The target is Homeobox domain-containing protein 10 from Vairimorpha necatrix.

Target sequence: MGMKYSKNEDEKYVEALFGLLRMRRDKKVYPKKLYFTRMQLFVLKKIFRLSVYPSKDLKNDIASILNLSTCSIDDWFVNERKLSLRPSTTNKLYAVVTPRKLLQIYNDALYIYLQ

Starting nanobody, numbered sequentially along the chain: QVQLVESGGGLVQAGDSLRVSCAGSGFTGRIVLEGWFRQAPGKEREFVASINALGITNYADSVRGRFTISRDNAESMMYLQMNSLKPEDTAVYYCAAVSFPRGYSSEDDLKLYWGQGTQVTVSS

Co-folded model of the target and the binder:
Amino acid sequence: MGMKYSKNEDEKYVEALFGLLRMRRDKKVYPKKLYFTRMQLFVLKKIFRLSVYPSKDLKNDIASILNLSTCSIDDWFVNERKLSLRPSTTNKLYAVVTPRKLLQIYNDALYIYLQ
Amino acid sequence: QVQLVESGGGLVQAGDSLRVSCAGSGFTGRIVLEGWFRQAPGKEREFVASINALGITNYADSVRGRFTISRDNAESMMYLQMNSLKPEDTAVYYCAAVSFPRGYSSEDDLKLYWGQGTQVTVSS
């Protein structure tokens, strides 16, 4: 019979499939500035609705899955906080956006934009 | 039903190259992330390489520069090209894939699928 895993054990393999979720991609080739694809913006905006101040780990995960620099992600969140004016009732019921949740958002983006 | 089937394993000498393949079928949703793991006798299964739906790859440090993951979407195939093989690369190699049901997804709907494994043995 095959090996049996709980959801928590599967989580570590999902995290490993991101390729070293804790490893930083410090020396990334930086893209030409300021242009995000519609798909990248969709993911970033969905994350912003869940976490207005994303953690360092979350920013690294976004960078890894979308091929963006963490600097570009930081700048985007700073600007979006200034434009949004939405903190008035923001309740961070989910303080953490897990890799599983990020993959779910990414899956929705793929469904919409990579037809 | 989802199936992942590895092939291409075998016995090679240190310094040789080998390509293992993973054929996928039966997915009802898009594969969002896929890759390779390996397990040596008496050790835990460890990450080797991954590729996401946008083609972005990642590698374990122990294989970076020697192994290359690739995908052929038209053939529903994923490959691992292994160059400059060492005896410590000896393991059963497993392909894995992550998918969600088509349509509206919940993070609880994430499914991780495994192949049966293919043996790679590198002799000195």

All structures and binding changes described here are computational predictions, and none has been checked by measurement.

## Variant 1

With Val32Ile + Ser105Tyr in the nanobody, predicted binding is unchanged. In CDR1, Ile32 keeps valine's contacts with target Tyr106, Asn107 and Leu110 and also reaches Leu103. In CDR3, Tyr105 hydrogen-bonds to target Asp108 through its backbone. Binder Asp108 gains a salt bridge to target Arg100 while binder Glu107 loses contacts, so gains and losses may cancel.

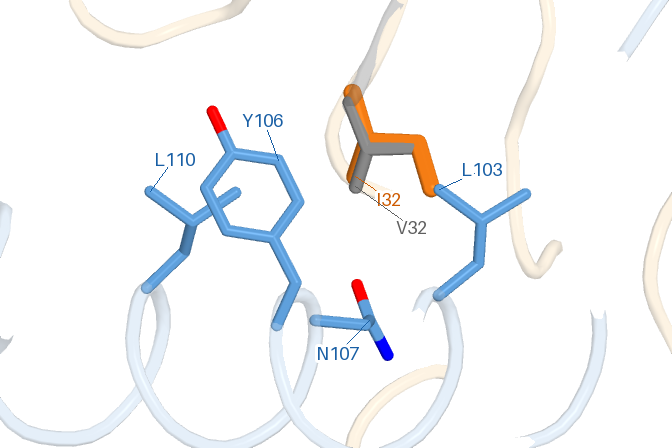
Val32Ile beside target Leu103, Tyr106, Asn107 and Leu110, with the old side chain gray, the new one orange and target residues blue. Only one of the repeated predictions is pictured each time, with dashes for its possible hydrogen bonds; the text counts only contacts that most of the models share.

## Variant 2

Leu33Phe + Leu54Met ranks level with the starting design. Phe33 extends leucine's contacts with target Leu17 and Phe18 to Ile65 and Leu103. In CDR2, Met54 stays against target Met39 and Tyr106, adding a backbone hydrogen bond to the latter but losing Leu110. Both sites remain hydrophobic, which may explain the tolerance.

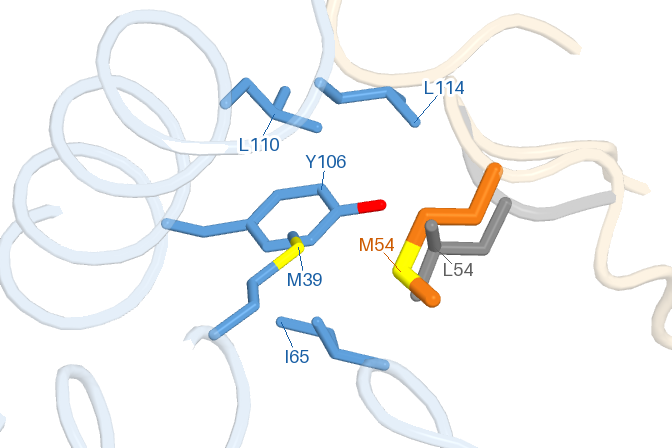
Leu54Met near target Met39, Tyr106 and Leu110.

## Variant 3

Arg30Ile + Asn52Thr outperforms the starting design in silico and becomes the best design so far. Arg30 lay against target Leu110 and hydrogen-bonded to the Leu114 backbone; Ile30 rests on Leu110 and Tyr111, a helical surface that plausibly suits a nonpolar side chain. Thr52 gives up asparagine's hydrogen bonds to target Ile65 and Tyr106, while binder Asn58 gains contacts with target Leu20 and Leu21. Neither substitution can be credited alone.

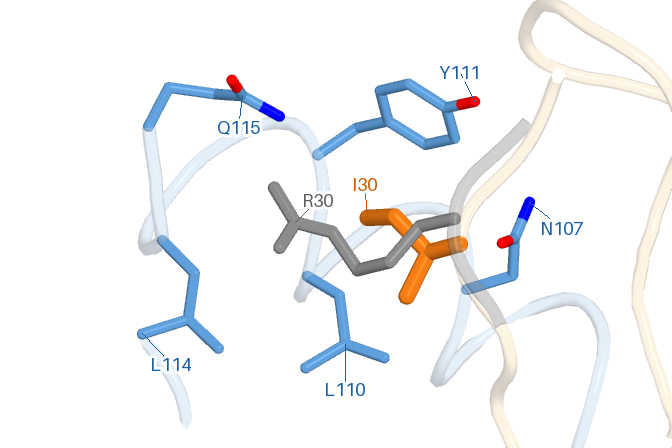
Arg30Ile near target Leu110, Tyr111 and Leu114.

## Variant 4

Ala53Val + Ser106Leu is a poorer predicted binder than the best design so far. Val53 meets the same target residues as alanine, Tyr106 and Leu110, and binder position 106 still only grazes target Gln104. However, binder Leu54 loses target Leu110 and Leu114, suggesting that the branched valine displaces its neighbor.

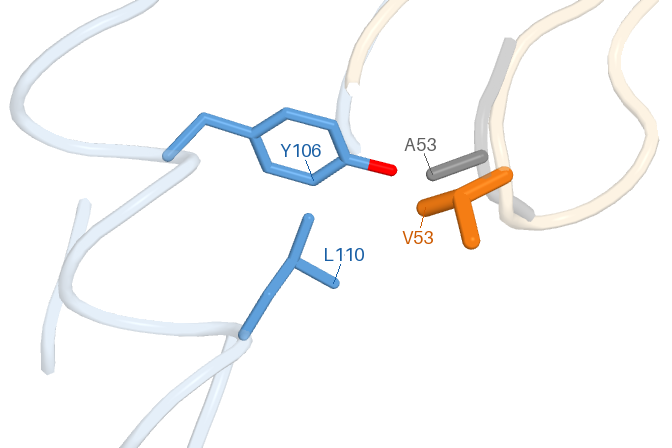
Ala53Val against target Tyr106 and Leu110.

## Variant 5

Asn58Phe + Tyr104His + Leu110Gln leaves predicted binding unchanged. Phe58 cannot make asparagine's hydrogen bond to the target Leu20 backbone and instead lies against Leu21 and Ser64. His104 brushes target Asn107, where tyrosine had no lasting partner. Gln110 keeps target Arg100 but loses Leu103. The lost contacts appear dispensable or compensated.

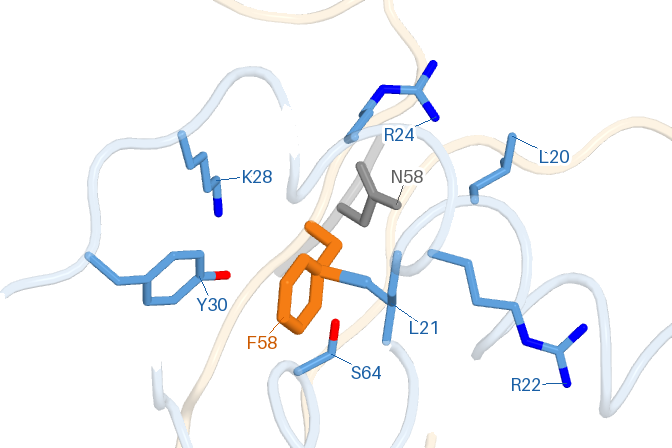
Asn58Phe near target Leu20, Leu21, Arg24 and Ser64.

## Variant 6

Tyr104Lys + Leu110Tyr ranks alongside the best design so far. Lys104, like tyrosine, finds no stable partner. Tyr110 keeps target Arg100 and trades Leu103 for Lys7 and Val14, while binder Asp108 forms a salt bridge with target Arg100. Binder position 110 seems to accept quite different side chains.

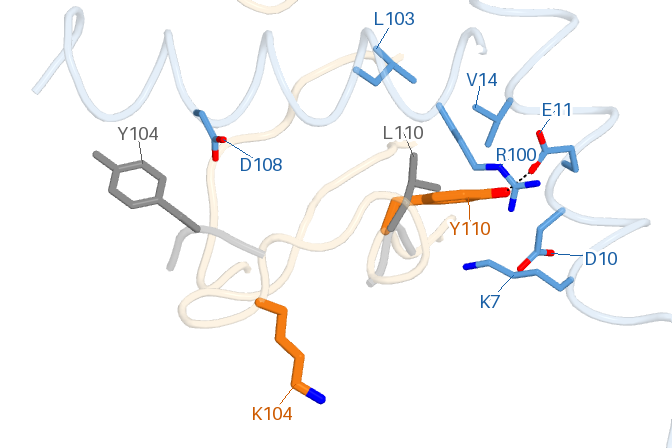
Leu110Tyr and Tyr104Lys with target Lys7, Val14, Arg100 and Leu103.

## Variant 7

Predicted binding holds steady with Tyr104Asp + Leu112Phe. Asp104 only skims target Asn107, so neither charge at this position has found a firm partner. Phe112 adds target Tyr13 and Leu17 to leucine's contacts with Asp10 and Val14, but covering more of this helix brings no net gain.

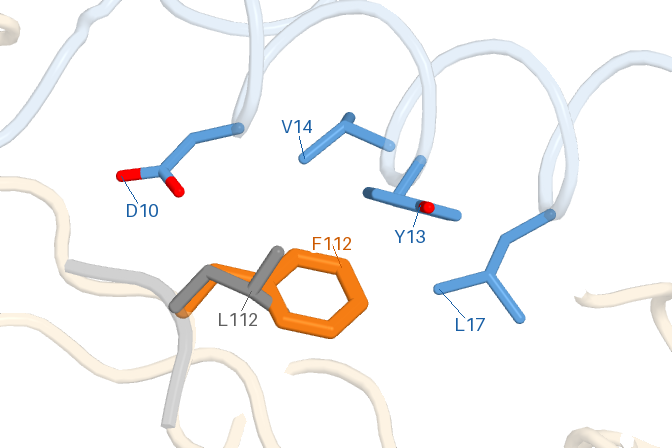
Leu112Phe against target Asp10, Tyr13, Val14 and Leu17.

## Variant 8

Leu33His + Leu54Val + Phe100Tyr is predicted to diminish binding severely. The complex cannot be modelled reliably, so the new contacts are unknown. Previously, Leu33 covered target Leu17 and Phe18, Leu54 reached Met39, Tyr106, Leu110 and Leu114, and Phe100 lay along Leu103, Gln104 and Asn107. Added polarity at 33 and 100, or shorter reach at 54, could each weaken hydrophobic packing.

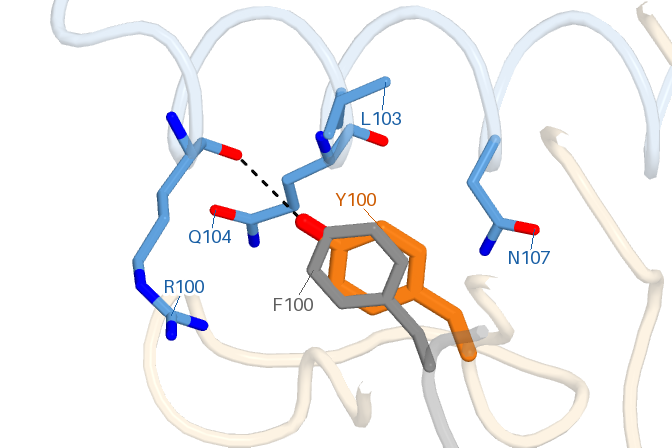
Phe100Tyr with target Leu103, Gln104 and Asn107.

## Variant 9

Ile30Arg + Ser50Asp + Asn58Tyr underperforms the best design so far in silico. Arg30 exchanges target Tyr111 for Leu114. Asp50 loses serine's hydrogen bond to the target Leu17 backbone and puts a charge against that leucine. Tyr58 moves its hydrogen bond from target Leu20 to Ser64. Since an aromatic at 58 was tolerated in variant 5, the two new charges are likelier causes.

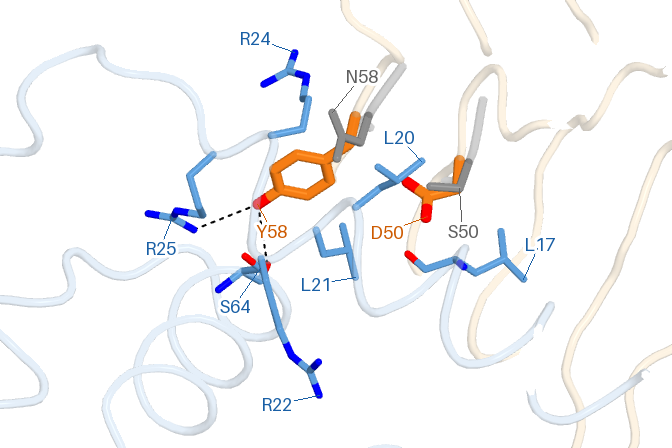
Asn58Tyr and Ser50Asp near target Leu17, Leu20, Leu21 and Ser64.

## Variant 10

Val32Tyr + Tyr104His ranks far lower, and no trustworthy model of the complex emerges. His104 was tolerated in variant 5, so suspicion falls on Tyr32. Valine sat against target Tyr106, Asn107 and Leu110, in a space that accepted isoleucine but may be too tight for an aromatic ring.

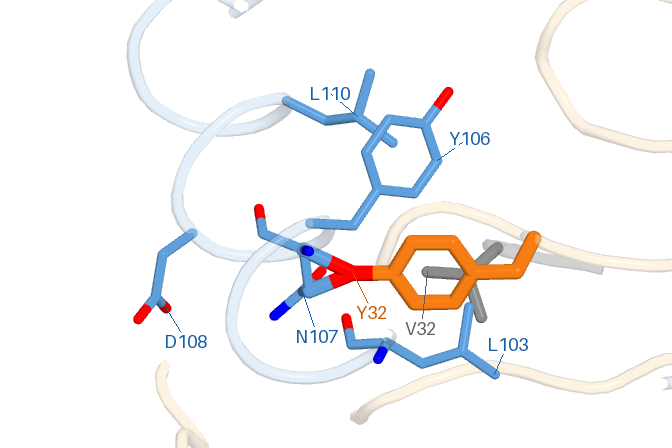
Val32Tyr with target Leu103, Tyr106, Asn107 and Leu110.

## Variant 11

Asn58Ser + Ser105Tyr makes no appreciable difference to predicted binding. The smaller Ser58 keeps target Leu21 but loses Leu20 and Arg24, again suggesting that asparagine's contacts are optional. At binder position 105, the backbone hydrogen bond shifts from target Gln104 to Asp108.

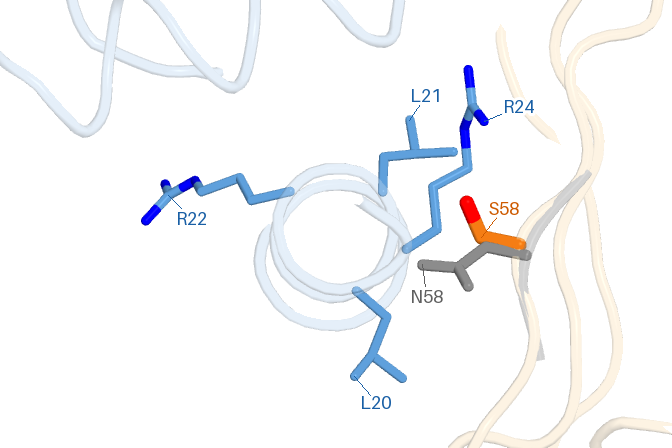
Asn58Ser near target Leu20, Leu21 and Arg24.

## Variant 12

Predicted binding is reduced with Leu33Trp + Glu34Arg + Tyr59Ile. Trp33 retains target Leu17 and Phe18 and adds Ile65. Arg34 loses glutamate's faint contact with target Leu17, and position 59 stays unengaged. Binder Asn58 loses its hydrogen bond, but that was tolerated before. Tryptophan's bulk or the charge reversal may be responsible; the contacts do not settle it.

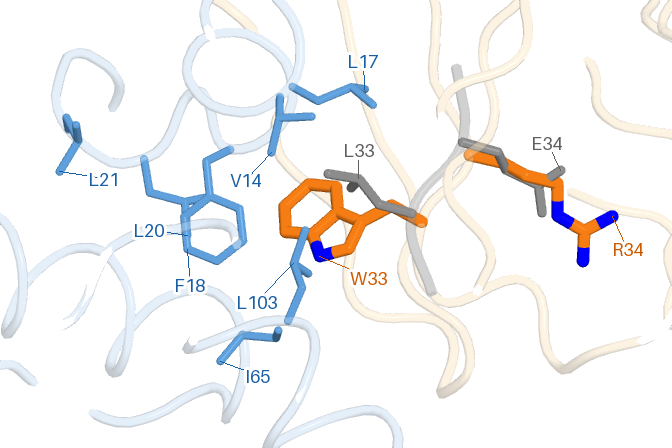
Leu33Trp and Glu34Arg near target Leu17, Phe18 and Ile65.

## Variant 13

Ile56Asn + Tyr59Met + Tyr104Asn is a better predicted binder and is carried forward as the best design so far. Asn56 touches target Asn67 as isoleucine did, and Met59, like tyrosine, has no stable partner. The clearest change is in CDR3, where the backbones of Asn104 and Arg102 now hydrogen-bond to target Asp108 and Asn107, respectively. Asparagine may favor a loop shape that fits this helix.

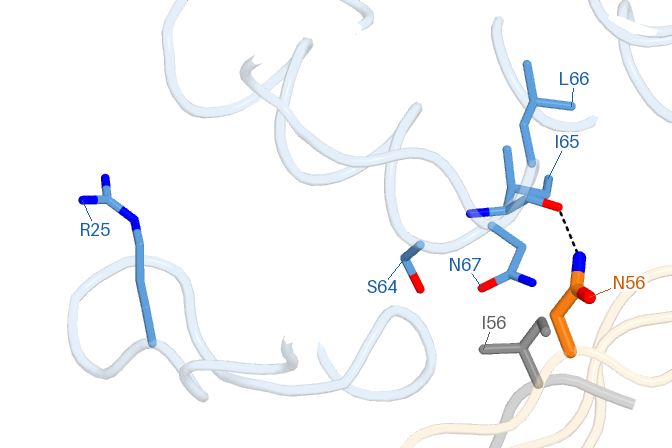
Ile56Asn beside target Ile65, Leu66 and Asn67.

## Variant 14

Ile30Tyr + Leu33Tyr ranks lower than the new best design. Tyr30 adds target Leu114 to its contacts and Tyr33 adds Leu21, yet the backbone hydrogen bonds from binder Arg102 and Asn104 disappear. The larger CDR1 rings may shift the nanobody enough to unseat CDR3.

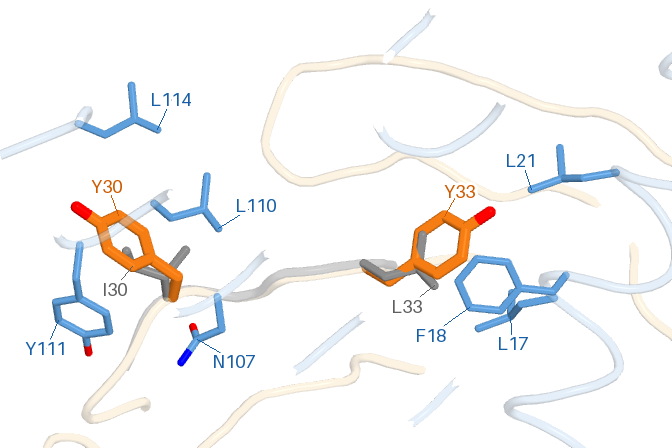
Leu33Tyr and Ile30Tyr near target Leu17, Phe18, Leu21, Leu110, Tyr111 and Leu114.

## Variant 15

Asn56Ile + Met59Tyr + Gly103Arg matches the best design so far in silico. Ile56 still meets target Asn67, and Tyr59 just brushes Leu20. Arg103 lies against target Tyr111, which glycine only grazed. Restoring 56 and 59 at no apparent cost points to Asn104 as the source of variant 13's gain, although Arg103 could mask a loss.

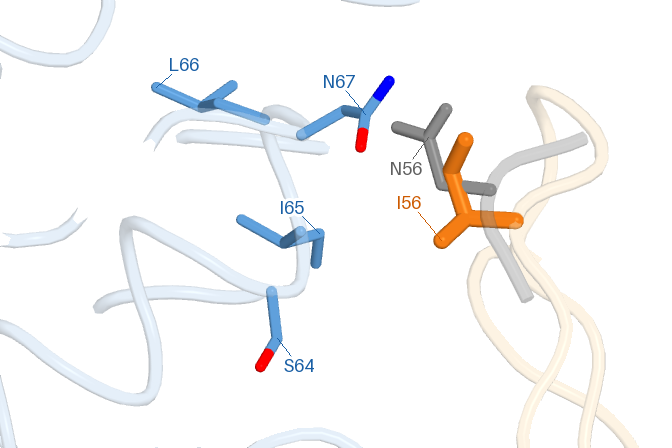
Asn56Ile beside target Ser64, Leu66 and Asn67.

## Variant 16

With Leu33Ile + Phe100His + Glu107Asp, predicted binding is sharply reduced. Ile33 loses target Leu103, and His100 keeps only a trace of phenylalanine's packing along Leu103, Gln104 and Asn107. Asp107, one carbon shorter than glutamate, loses the salt bridge to target Lys101 and the backbone hydrogen bond to Arg100. Binder Arg102 and Asn104 lose their hydrogen bonds too, suggesting that CDR3's grip on this helix largely fails.

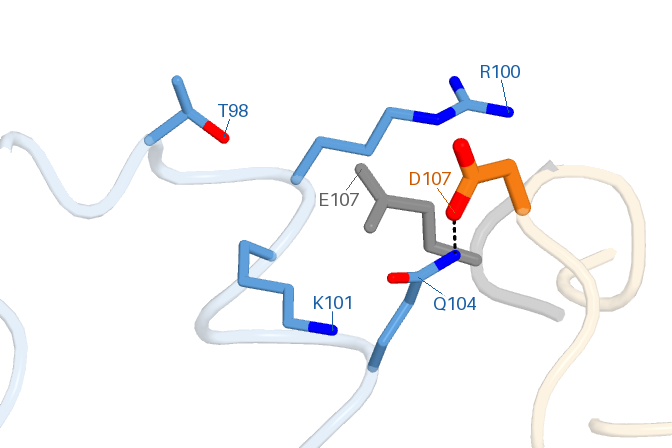
Glu107Asp near target Arg100, Lys101 and Gln104.

## Variant 17

Thr28Gly + Val98Pro + Leu112Ile underperforms by a wide margin in silico. Gly28 loses a faint contact with target Tyr111, Pro98 settles against Leu103, and Ile112 adds Val14 to Asp10. Meanwhile binder Ile30 loses target Leu110 and Tyr111, and Val32 loses Leu103. Glycine loosens a backbone and proline constrains it, so either might reshape the loops and displace CDR1.

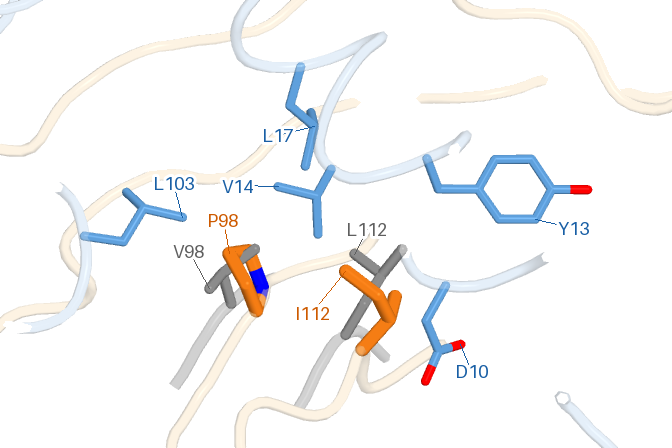
Leu112Ile and Val98Pro near target Asp10, Val14 and Leu103.

## Variant 18

Asn56Ile + Gly103Arg leaves predicted binding where it was. Position 56 keeps target Asn67, and Arg103 again rests on Tyr111. This differs from variant 15 only in retaining Met59, so methionine and tyrosine appear interchangeable there.

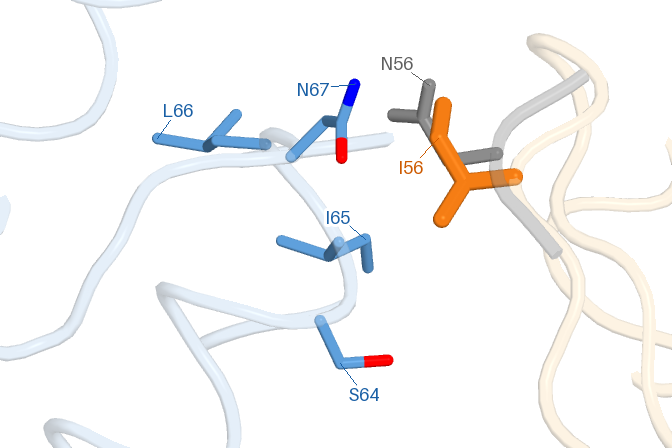
Asn56Ile with target Ile65, Leu66 and Asn67.

## Variant 19

Gly35Trp + Gly103Tyr ranks about the same as the best design so far. Where the glycines made only glancing contacts, Trp35 lies against target Leu17 and Tyr103 against Asp108, Tyr111 and Ile112. Binder Val32 and Leu33 lose target Leu103, however, and Phe37 loses Tyr13, so new packing may simply replace old.

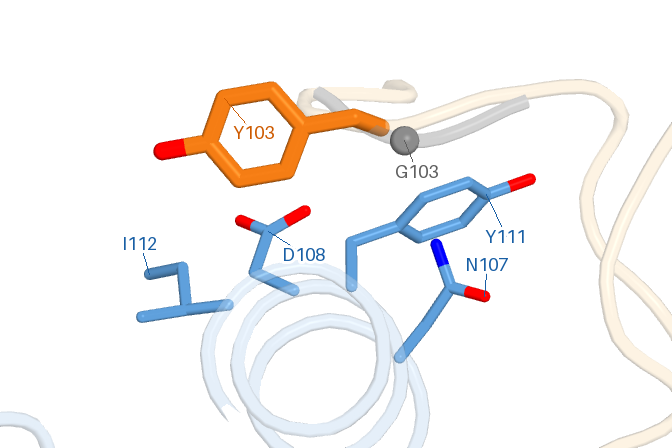
Gly103Tyr against target Asp108, Tyr111 and Ile112.

## The final design and its target

The best design overall is variant 13, carrying Arg30Ile + Asn52Thr + Ile56Asn + Tyr59Met + Tyr104Asn. It is a far better predicted binder than the start, though its modelled interface is only moderately certain.

Final sequence: QVQLVESGGGLVQAGDSLRVSCAGSGFTGIIVLEGWFRQAPGKEREFVASITALGNTNMADSVRGRFTISRDNAESMMYLQMNSLKPEDTAVYYCAAVSFPRGNSSEDDLKLYWGQGTQVTVSS

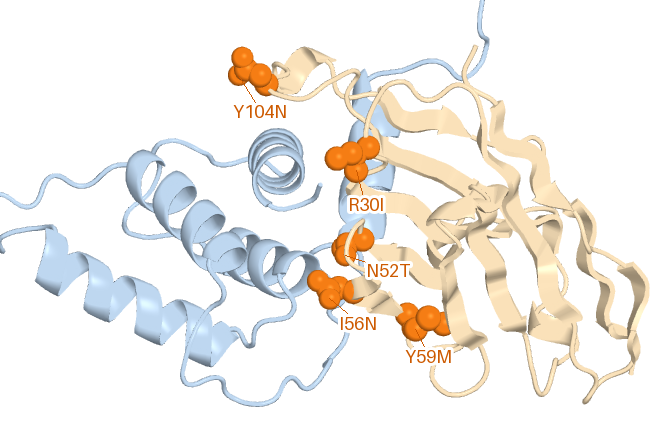
The final complex, with the target pale blue, the binder pale orange and the side chains that differ from the start as orange spheres.

The predictions favor hydrophobic side chains of modest size against the target helix bearing Leu103, Tyr106, Leu110 and Tyr111: isoleucine at binder position 30, valine or isoleucine at 32, alanine at 53, and leucine or methionine at 54. Leucine or phenylalanine at 33 covers target Leu17 and Phe18. Framework Phe37, Arg45, Phe47 and Trp114, never varied, lie along the helix bearing target Tyr13 and Leu17.

In CDR3, the favored arrangement has Phe100 along the target helix, Glu107 long enough to reach target Lys101, and Asn104 in a loop whose backbone hydrogen-bonds to target Asn107 and Asp108. Binder positions 56, 58, 59, 103, 105 and 110 appear permissive, and extra contacts alone often bring no gain.

The predictions argue against a ring at binder position 32, added bulk at 53, polar or very large residues at 33, a charge at 50, more polar rings at 100, a shorter acid at 107, and glycine at 28 or proline at 98. Each was tried only alongside other substitutions, so these cautions remain inferences.